Client: The target is the CdiI immunity protein domain-containing protein from Enterobacterales.

Target sequence: MKDINVFGLDSLIALYFGQNYDLFGSGESVEAQIDAWIADTPPALRHGLIGDIDQFTEESDNLEEDFENRYGAEFSTELWDTTPVDFLSLLKKKVTSSLS

Starting minibinder: MEEERKILRKYKRKLREMFRKVAHFLEDEAAEDARWLRTEMIKQLEKFLYYIQQLYENFPDMDEETREEFRELMEEVEEIIEELEEEEEALQ

A model of the two together, with the target as the first chain:
């Protein structure tokens, strides 16, 4: 298991997708929660999140397994109708687009 | 300036609601479940504290009143974490 510093990703998941997700966004969809995070978050931290996603992906040998090991206790991607790969891809895409 | 205040008010309300949820669950749960819930809430509050600190450091041109309110929020989160840690120790 890797020991990496991706605290921006950790906090996004813990807050916007954890047991208190409905305090941070509407809970209607993954997209809605990501939009809520983007609306709350200044550009410097949005850039940092993209870096965290890249680092997590680059350091991972099995992305789905590593994601579930790190986040599975607080974030069930199945309950949100997504997968770790699809979630990270969508997150990076939407956050990158917010910076154009 | 107005945008930072809106976000600050939102996070103050989020903190109050997170604390209410923890207090409600602790009243209703057996001692073993209550310990697990305290530990998980401490972890969530630490993530919350980290995120607020990053907001504080990365909002440019924040006025001093708003800056002080962020500091107060961070202190409040730290106090709640300490209270939960003390309660966990007392239940041994």
């Amino acid at each position: 298991m890797k020991d990496i510093n991706v605290f921006g990703l950790d906090s996004l998941i813990a807050l916007y997708f954890g047991q208190n997700y409905d305090l941070f966004g509407s809970g209607e969809s993954v997209e809605a929660q990501i939009d809520a995070w983007i609306a709350d978050t200044p550009p410097a931290l949005r850039h940092g999140l993209i870096g965290d996603i890249d680092q997590f992906t680059e350091e991972s040998d099995n992305l789905e397994e590593d994601f579930e090991n790190r986040y599975g206790a607080e974030f069930s991607t199945e309950l949100w109708d997504t997968t770790p790969v699809d979630f990270l891809s969508l997150l990076k895409k939407k956050v990158t687009s917010s910076l154009s | 300036m107005e945008e930072e205040r809106k976000i600050l008010r939102k996070y103050k309300r989020k903190l109050r609601e997170m604390f209410r949820k923890v207090a409600h669950f602790l009243e209703d749960e057996a001692a073993e479940d209550a310990r697990w819930l305290r530990t998980e809430m401490i972890k969530q509050l630490e993530k919350f504290l980290y995120y607020i600190q990053q907001l504080y450091e990365n909002f440019p041109d924040m006025d001093e009143e708003t800056r002080e309110e962020f500091r107060e929020l961070m202190e409040e989160v730290e106090e709640i974490i300490e209270e939960l840690e003390e309660e966990e120790e007392a239940l041994q």

Consultant: Every structure and binding outcome here comes from computation rather than experiment.

Client: The first step changes the binder's Y to Q at position 11 and K to T at 14. What happens?

Consultant: Predicted binding is far weaker than for the starting design, our reference. In its first helix, Y11 hydrogen-bonds to target Y16 and D40 and rests against F24, while K14 lies along target L23 and F24. The variant has no reliable placement, and either change could be responsible.

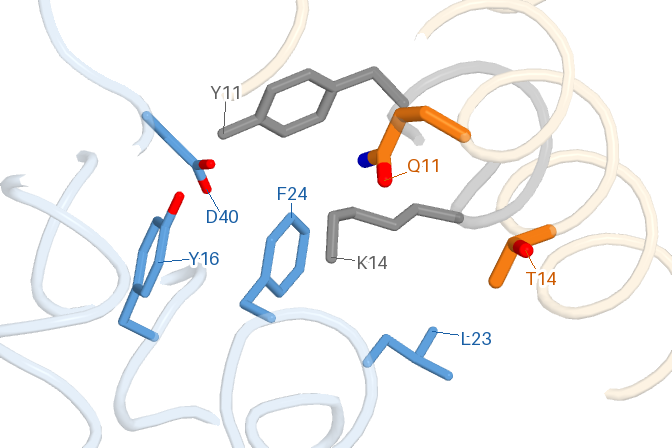
Y to Q at 11 and K to T at 14 on the earlier pose, with old side chains gray, new ones orange, and target Y16, L23, F24 and D40 blue. Dashes in these pictures mark polar contacts in a single prediction; the description keeps to bonds found in a majority of the models.

Client: What about K to E at 14, E to R at 17 and M to F at 18?

Consultant: The calculation strongly disfavors them. All three original residues adjoin target L23, though M18 only grazes it. Reversed charges and a rigid ring may disturb that fit, but the model cannot place the variant confidently.

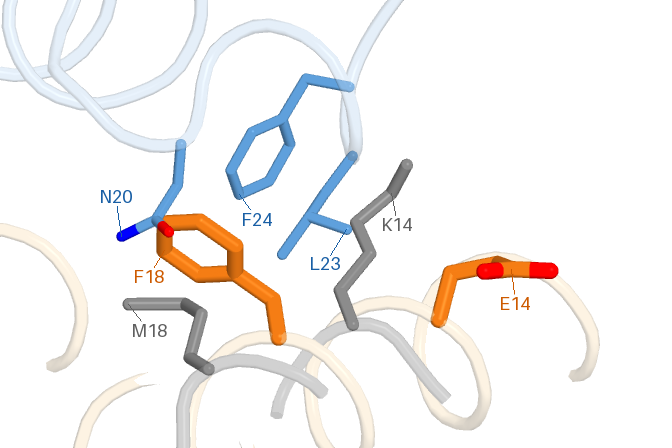
K to E at 14 and M to F at 18 on the earlier pose, near target N20, L23 and F24.

Client: And M to K at 18 with F to D at 59?

Consultant: That is expected to hurt badly. Binder M18 sits near target L23 and F24, and F59, in a loop, leans on target P42. No dependable pose emerges; putting charges beside these nonpolar residues is plausibly costly.

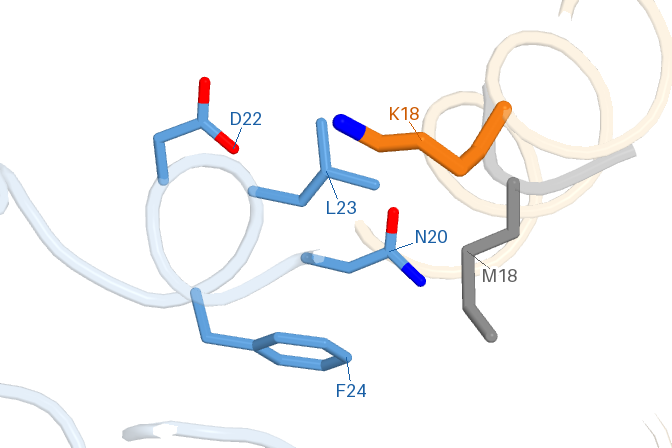
M to K at 18 on the earlier pose, near target N20, D22, L23 and F24.

Client: Take K to Q at 21, L to Y at 55 and N to Y at 58.

Consultant: This variant is inferior by the score. Binder K21 hydrogen-bonds to target N20, while L55 and N58, in the second helix, meet target P42 and L45. The tyrosines may be too bulky, though the new pose is too uncertain to tell.

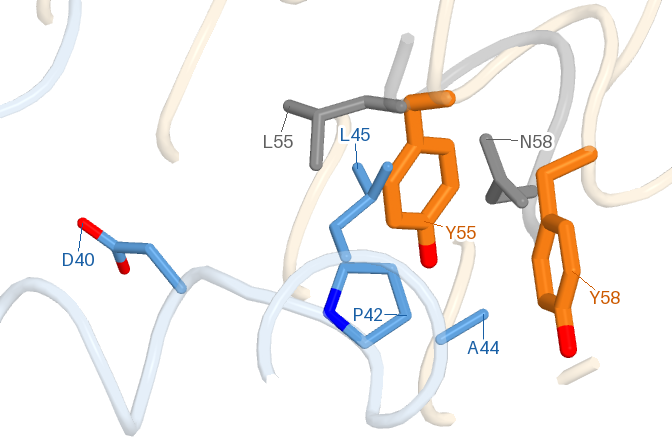
L to Y at 55 and N to Y at 58, near target D40, P42, A44 and L45.

Client: How about K to R at 21, Y to F at 51 and Q to H at 54?

Consultant: Predicted binding is about level, so the reference stays. R21 keeps the bond to target N20, adds a salt bridge to D22 and touches L23. F51 and H54 both reach target F7, but F51 lacks the hydroxyl that bonded to target T41. Gains and losses may cancel.

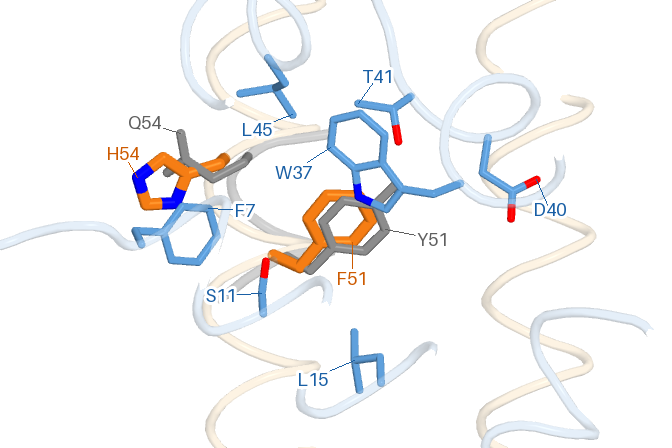
Y to F at 51 and Q to H at 54, near target F7, S11, L15, W37, D40, T41 and L45.

Client: Suppose K becomes R at 10 and M becomes P at 41.

Consultant: The calculation is essentially indifferent, and neither is kept. Arginine preserves lysine's salt bridge to target D40. Binder M41 only brushed target N20, so proline has little contact to lose.

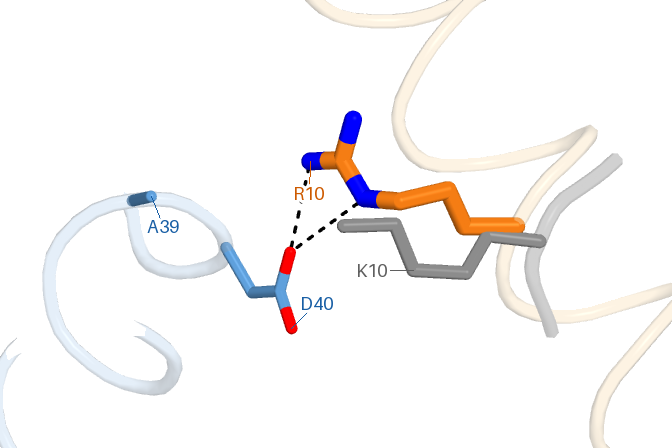
K to R at 10, beside target A39 and D40.

Client: What does K to H at 10 with Y to V at 50 do?

Consultant: It is less likely to bind, by the model, and its pose is unresolved. Histidine is shorter and mostly neutral, so it probably cannot replace lysine's salt bridge to target D40. Valine also removes the ring lying against target F7.

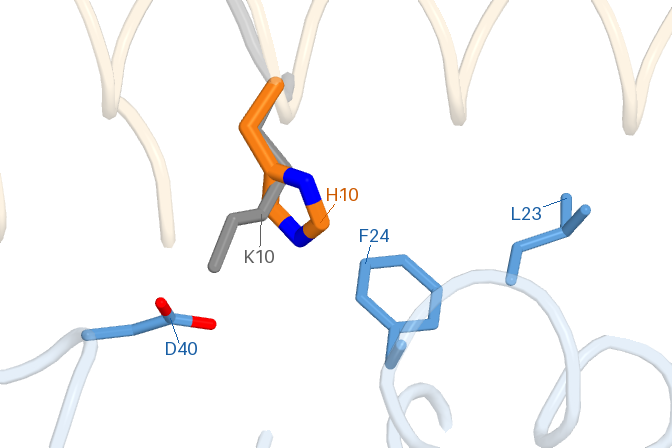
K to H at 10 on the earlier pose, near target L23, F24 and D40.

Client: And Y to Q at 11 with K to V at 14?

Consultant: Predicted binding is much weaker, with no trustworthy pose. As in the first step, the binder loses the tyrosine that spans target Y16, F24 and D40. That casts suspicion on Q11, although position 14 changes both times.

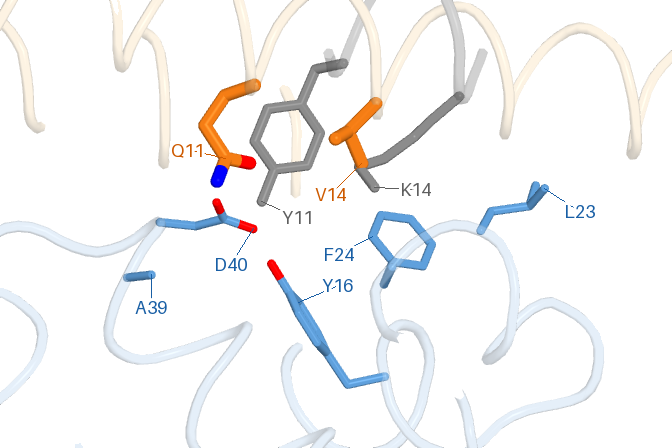
Y to Q at 11 and K to V at 14 on the earlier pose, near target Y16, L23, F24, A39 and D40.

Client: Consider K to R at 21 with N to D at 58.

Consultant: The pair is disfavored by the calculation, which finds no firm placement. R21 was tolerated earlier, so I suspect D58, which puts a charge where asparagine rested on the target's nonpolar L45.

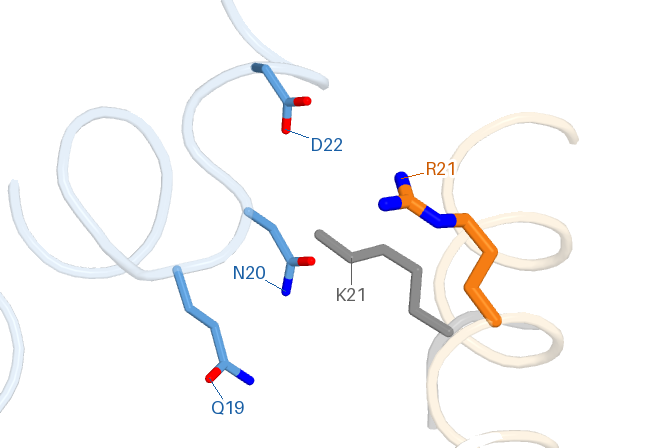
K to R at 21 on the earlier pose, near target Q19, N20 and D22.

Client: How do K to E at 10, K to F at 47 and F to R at 59 fare?

Consultant: They are far inferior by the score. E10 would face target D40 with a like charge. Binder K47's contacts with target D10 and A14, and F59's with P42, are also at stake. With the pose uncertain, I cannot divide the blame.

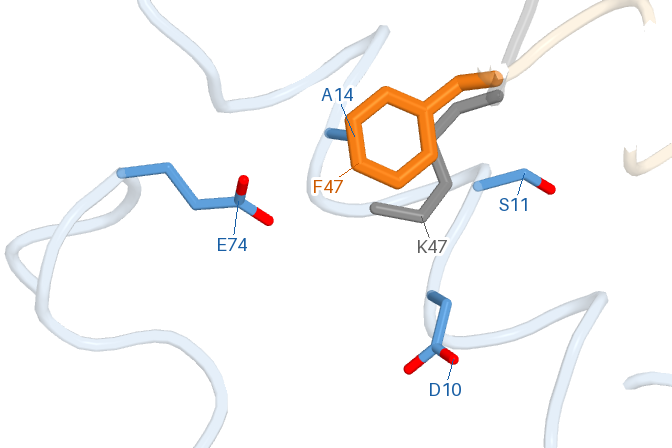
K to F at 47, near target D10, S11, A14 and E74.

Client: What about K to T at 14, M to N at 41 and L to I at 55?

Consultant: Predicted binding is far stronger, and this becomes the reference. T14 retains lysine's hydrogen bond to the target L23 backbone and its packing against L23 and F24. N41 and I55 make only glancing contact. Elsewhere, binder K10 gains a bond to the target F24 backbone, and Y51 one to target W37. The helices may seat better, though no single change can take credit. Since T14 is acceptable here, Q11 looks the likelier problem in the first step.

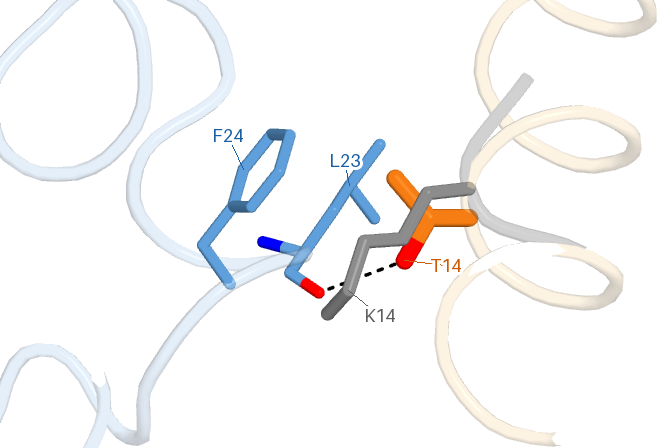
K to T at 14, beside target L23 and F24.

Client: From there, take M to Y at 18 and F to I at 48.

Consultant: These are expected to hurt considerably. Binder M18 now lies against target L23, and F48 spans target L15 and F24. Isoleucine may not fill that space, and tyrosine may crowd its neighbors, but there is no convincing pose to check.

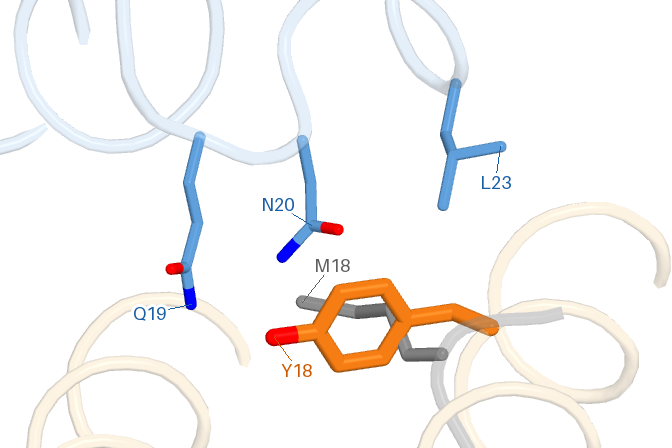
M to Y at 18 on the earlier pose, near target Q19, N20 and L23.

Client: And K to Y at 10 with Y to G at 50?

Consultant: The design is much less likely to bind, by the model, and its placement is unclear. Tyrosine cannot form K10's salt bridge with target D40. Glycine leaves no side chain to meet target F7 and tends to loosen a helix.

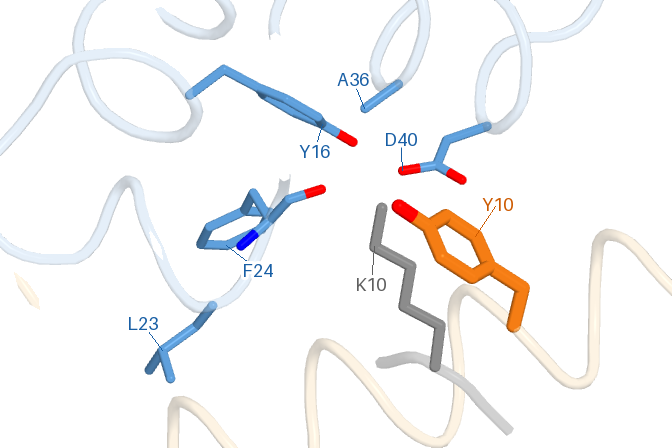
K to Y at 10 on the earlier pose, near target Y16, L23, F24, A36 and D40.

Client: Suppose T becomes S at 14, E becomes R at 40 and N becomes H at 41.

Consultant: The calculation disfavors that heavily. S14 keeps the backbone bond to target L23 but no longer packs against L23 and F24, suggesting that threonine's methyl group matters. Binder R40 only skims the target. H41 gains a hydrogen bond to target Q19, while binder Q44 loses its packing there.

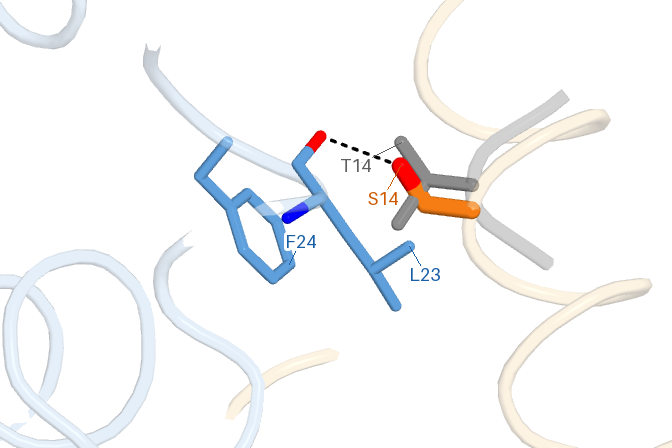
T to S at 14, beside target L23 and F24.

Client: How about K to R at 21 with Q to M at 54?

Consultant: This is superior by the score, and both changes enter the reference. R21 again supplements the bond to target N20 with a D22 salt bridge and L23 contact. M54 reaches target F7 as well as L45, a nonpolar patch that should suit methionine. Binder M18 also meets target F24, and Q44 trades packing on target Q19 for a hydrogen bond. R21 has accompanied mixed outcomes, so the credit belongs to the pair.

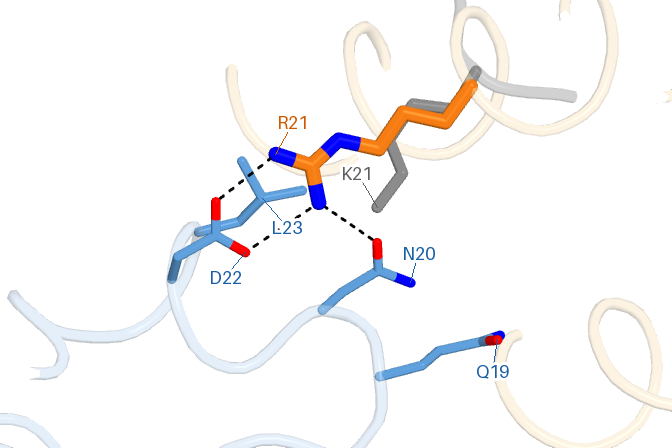
K to R at 21, near target Q19, N20, D22 and L23.

Client: What follows from E to L at 17 and N to L at 41?

Consultant: Predicted binding is weaker. L17 touches target L23 just as glutamate did. In the current reference, N41 hydrogen-bonds to target Q19; leucine's side chain cannot, and it loses steady contact, which may explain the decline.

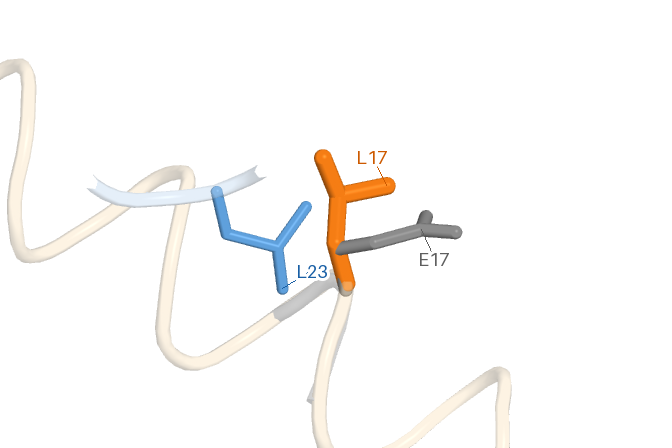
E to L at 17, beside target L23.

Client: Consider I to Y at 7, Y to R at 11 and F to V at 48.

Consultant: They are expected to hurt severely. The binder shifts: position 7 moves from target D40 to P42 and L45, and R11 meets target L15 instead of Y16, F24 and D40. V48 loses its hold on target L15 and F24, and binder K10 and T14 lose their bonds to the target backbone. The original rings at 11 and 48 probably help anchor the pose.

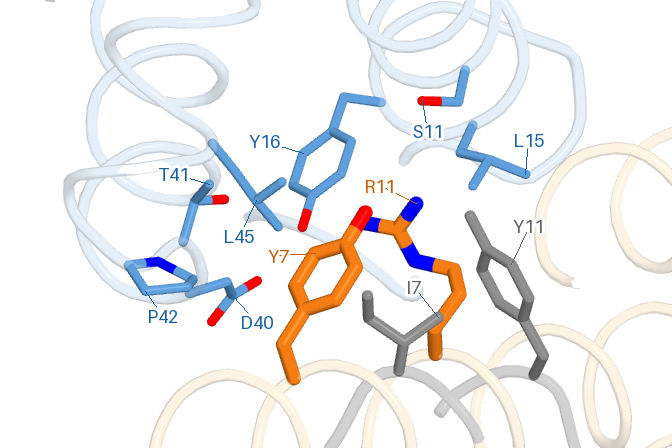
I to Y at 7 and Y to R at 11, with the old binder laid onto the new pose, near target S11, L15, Y16, D40, T41, P42 and L45.

Client: And F to Q at 25 with K to I at 47?

Consultant: The calculation favors them, making this the reference. Where K47 rested on target A14, I47 nestles among F7, S11, A14 and L15, a largely nonpolar pocket. Binder I55 also settles onto target P42. F25 had no steady contact and Q25 merely grazes target Q19, so I47 is the likelier contributor, though it is never tried alone.

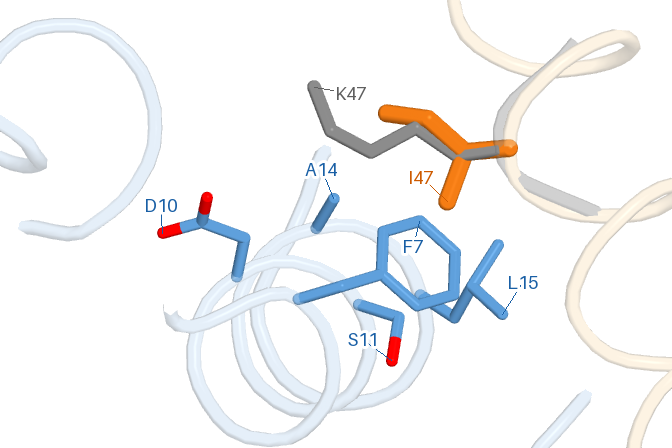
K to I at 47, near target F7, D10, S11, A14 and L15.

Client: What about E to K at 17 with Y to E at 50?

Consultant: Predicted binding hardly moves, and the reference stays. K17 still touches target L23, and E50 still touches target F7. Their carbon stems may supply enough contact whatever the charge.

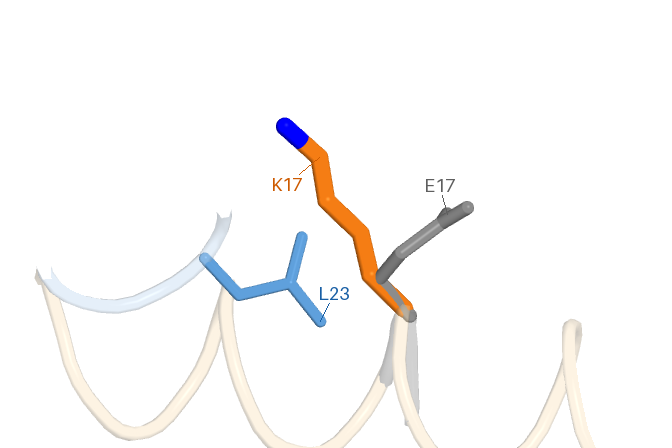
E to K at 17, beside target L23.

Client: Which design comes out best overall?

Consultant: The one carrying T14, R21, Q25, N41, I47, M54 and I55. Its predicted binding is far stronger than the start's, and the model is confident in its interface.

Final sequence: MEEERKILRKYKRTLREMFRRVAHQLEDEAAEDARWLRTENIKQLEIFLYYIQMIYENFPDMDEETREEFRELMEEVEEIIEELEEEEEALQ

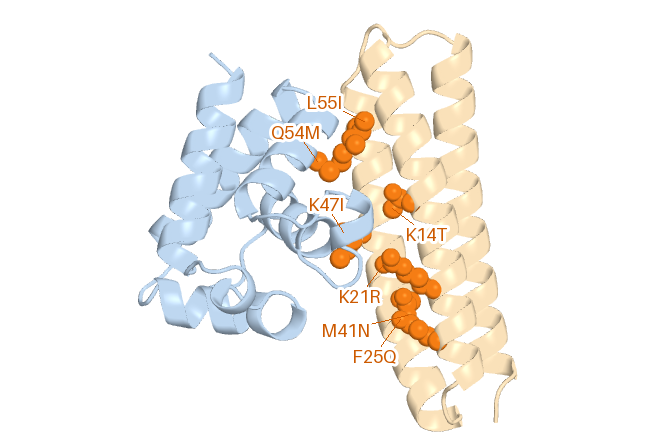
The final complex, with the target pale blue, the binder pale orange and side chains that differ from the start as orange spheres.

Client: So what does this target want from a binder?

Consultant: The predictions favor a nonpolar center with polar contacts around it, though the changes came in groups, so individual roles are inferred. On the binder's first helix, they favor a positive residue at 10 for target D40, tyrosine at 11 for Y16 and F24, threonine at 14 and methionine at 18 for the L23–F24 patch, and arginine at 21 for N20 and D22.

On the second helix, they favor asparagine at 41 for target Q19, isoleucine at 47 among F7, A14 and L15, phenylalanine at 48 for L15 and F24, and tyrosine at 51 to bond with W37 and T41. Binder M54, I55, N58 and the loop's F59 cover the patch formed by target F7, P42 and L45. Positions 17 and 50 appear to accept some substitution.

They argue against losing the positive charge at 10, replacing the rings at 11 and 48, trimming 14 to serine, putting a ring or charge at 18, or placing charges at 58 and 59.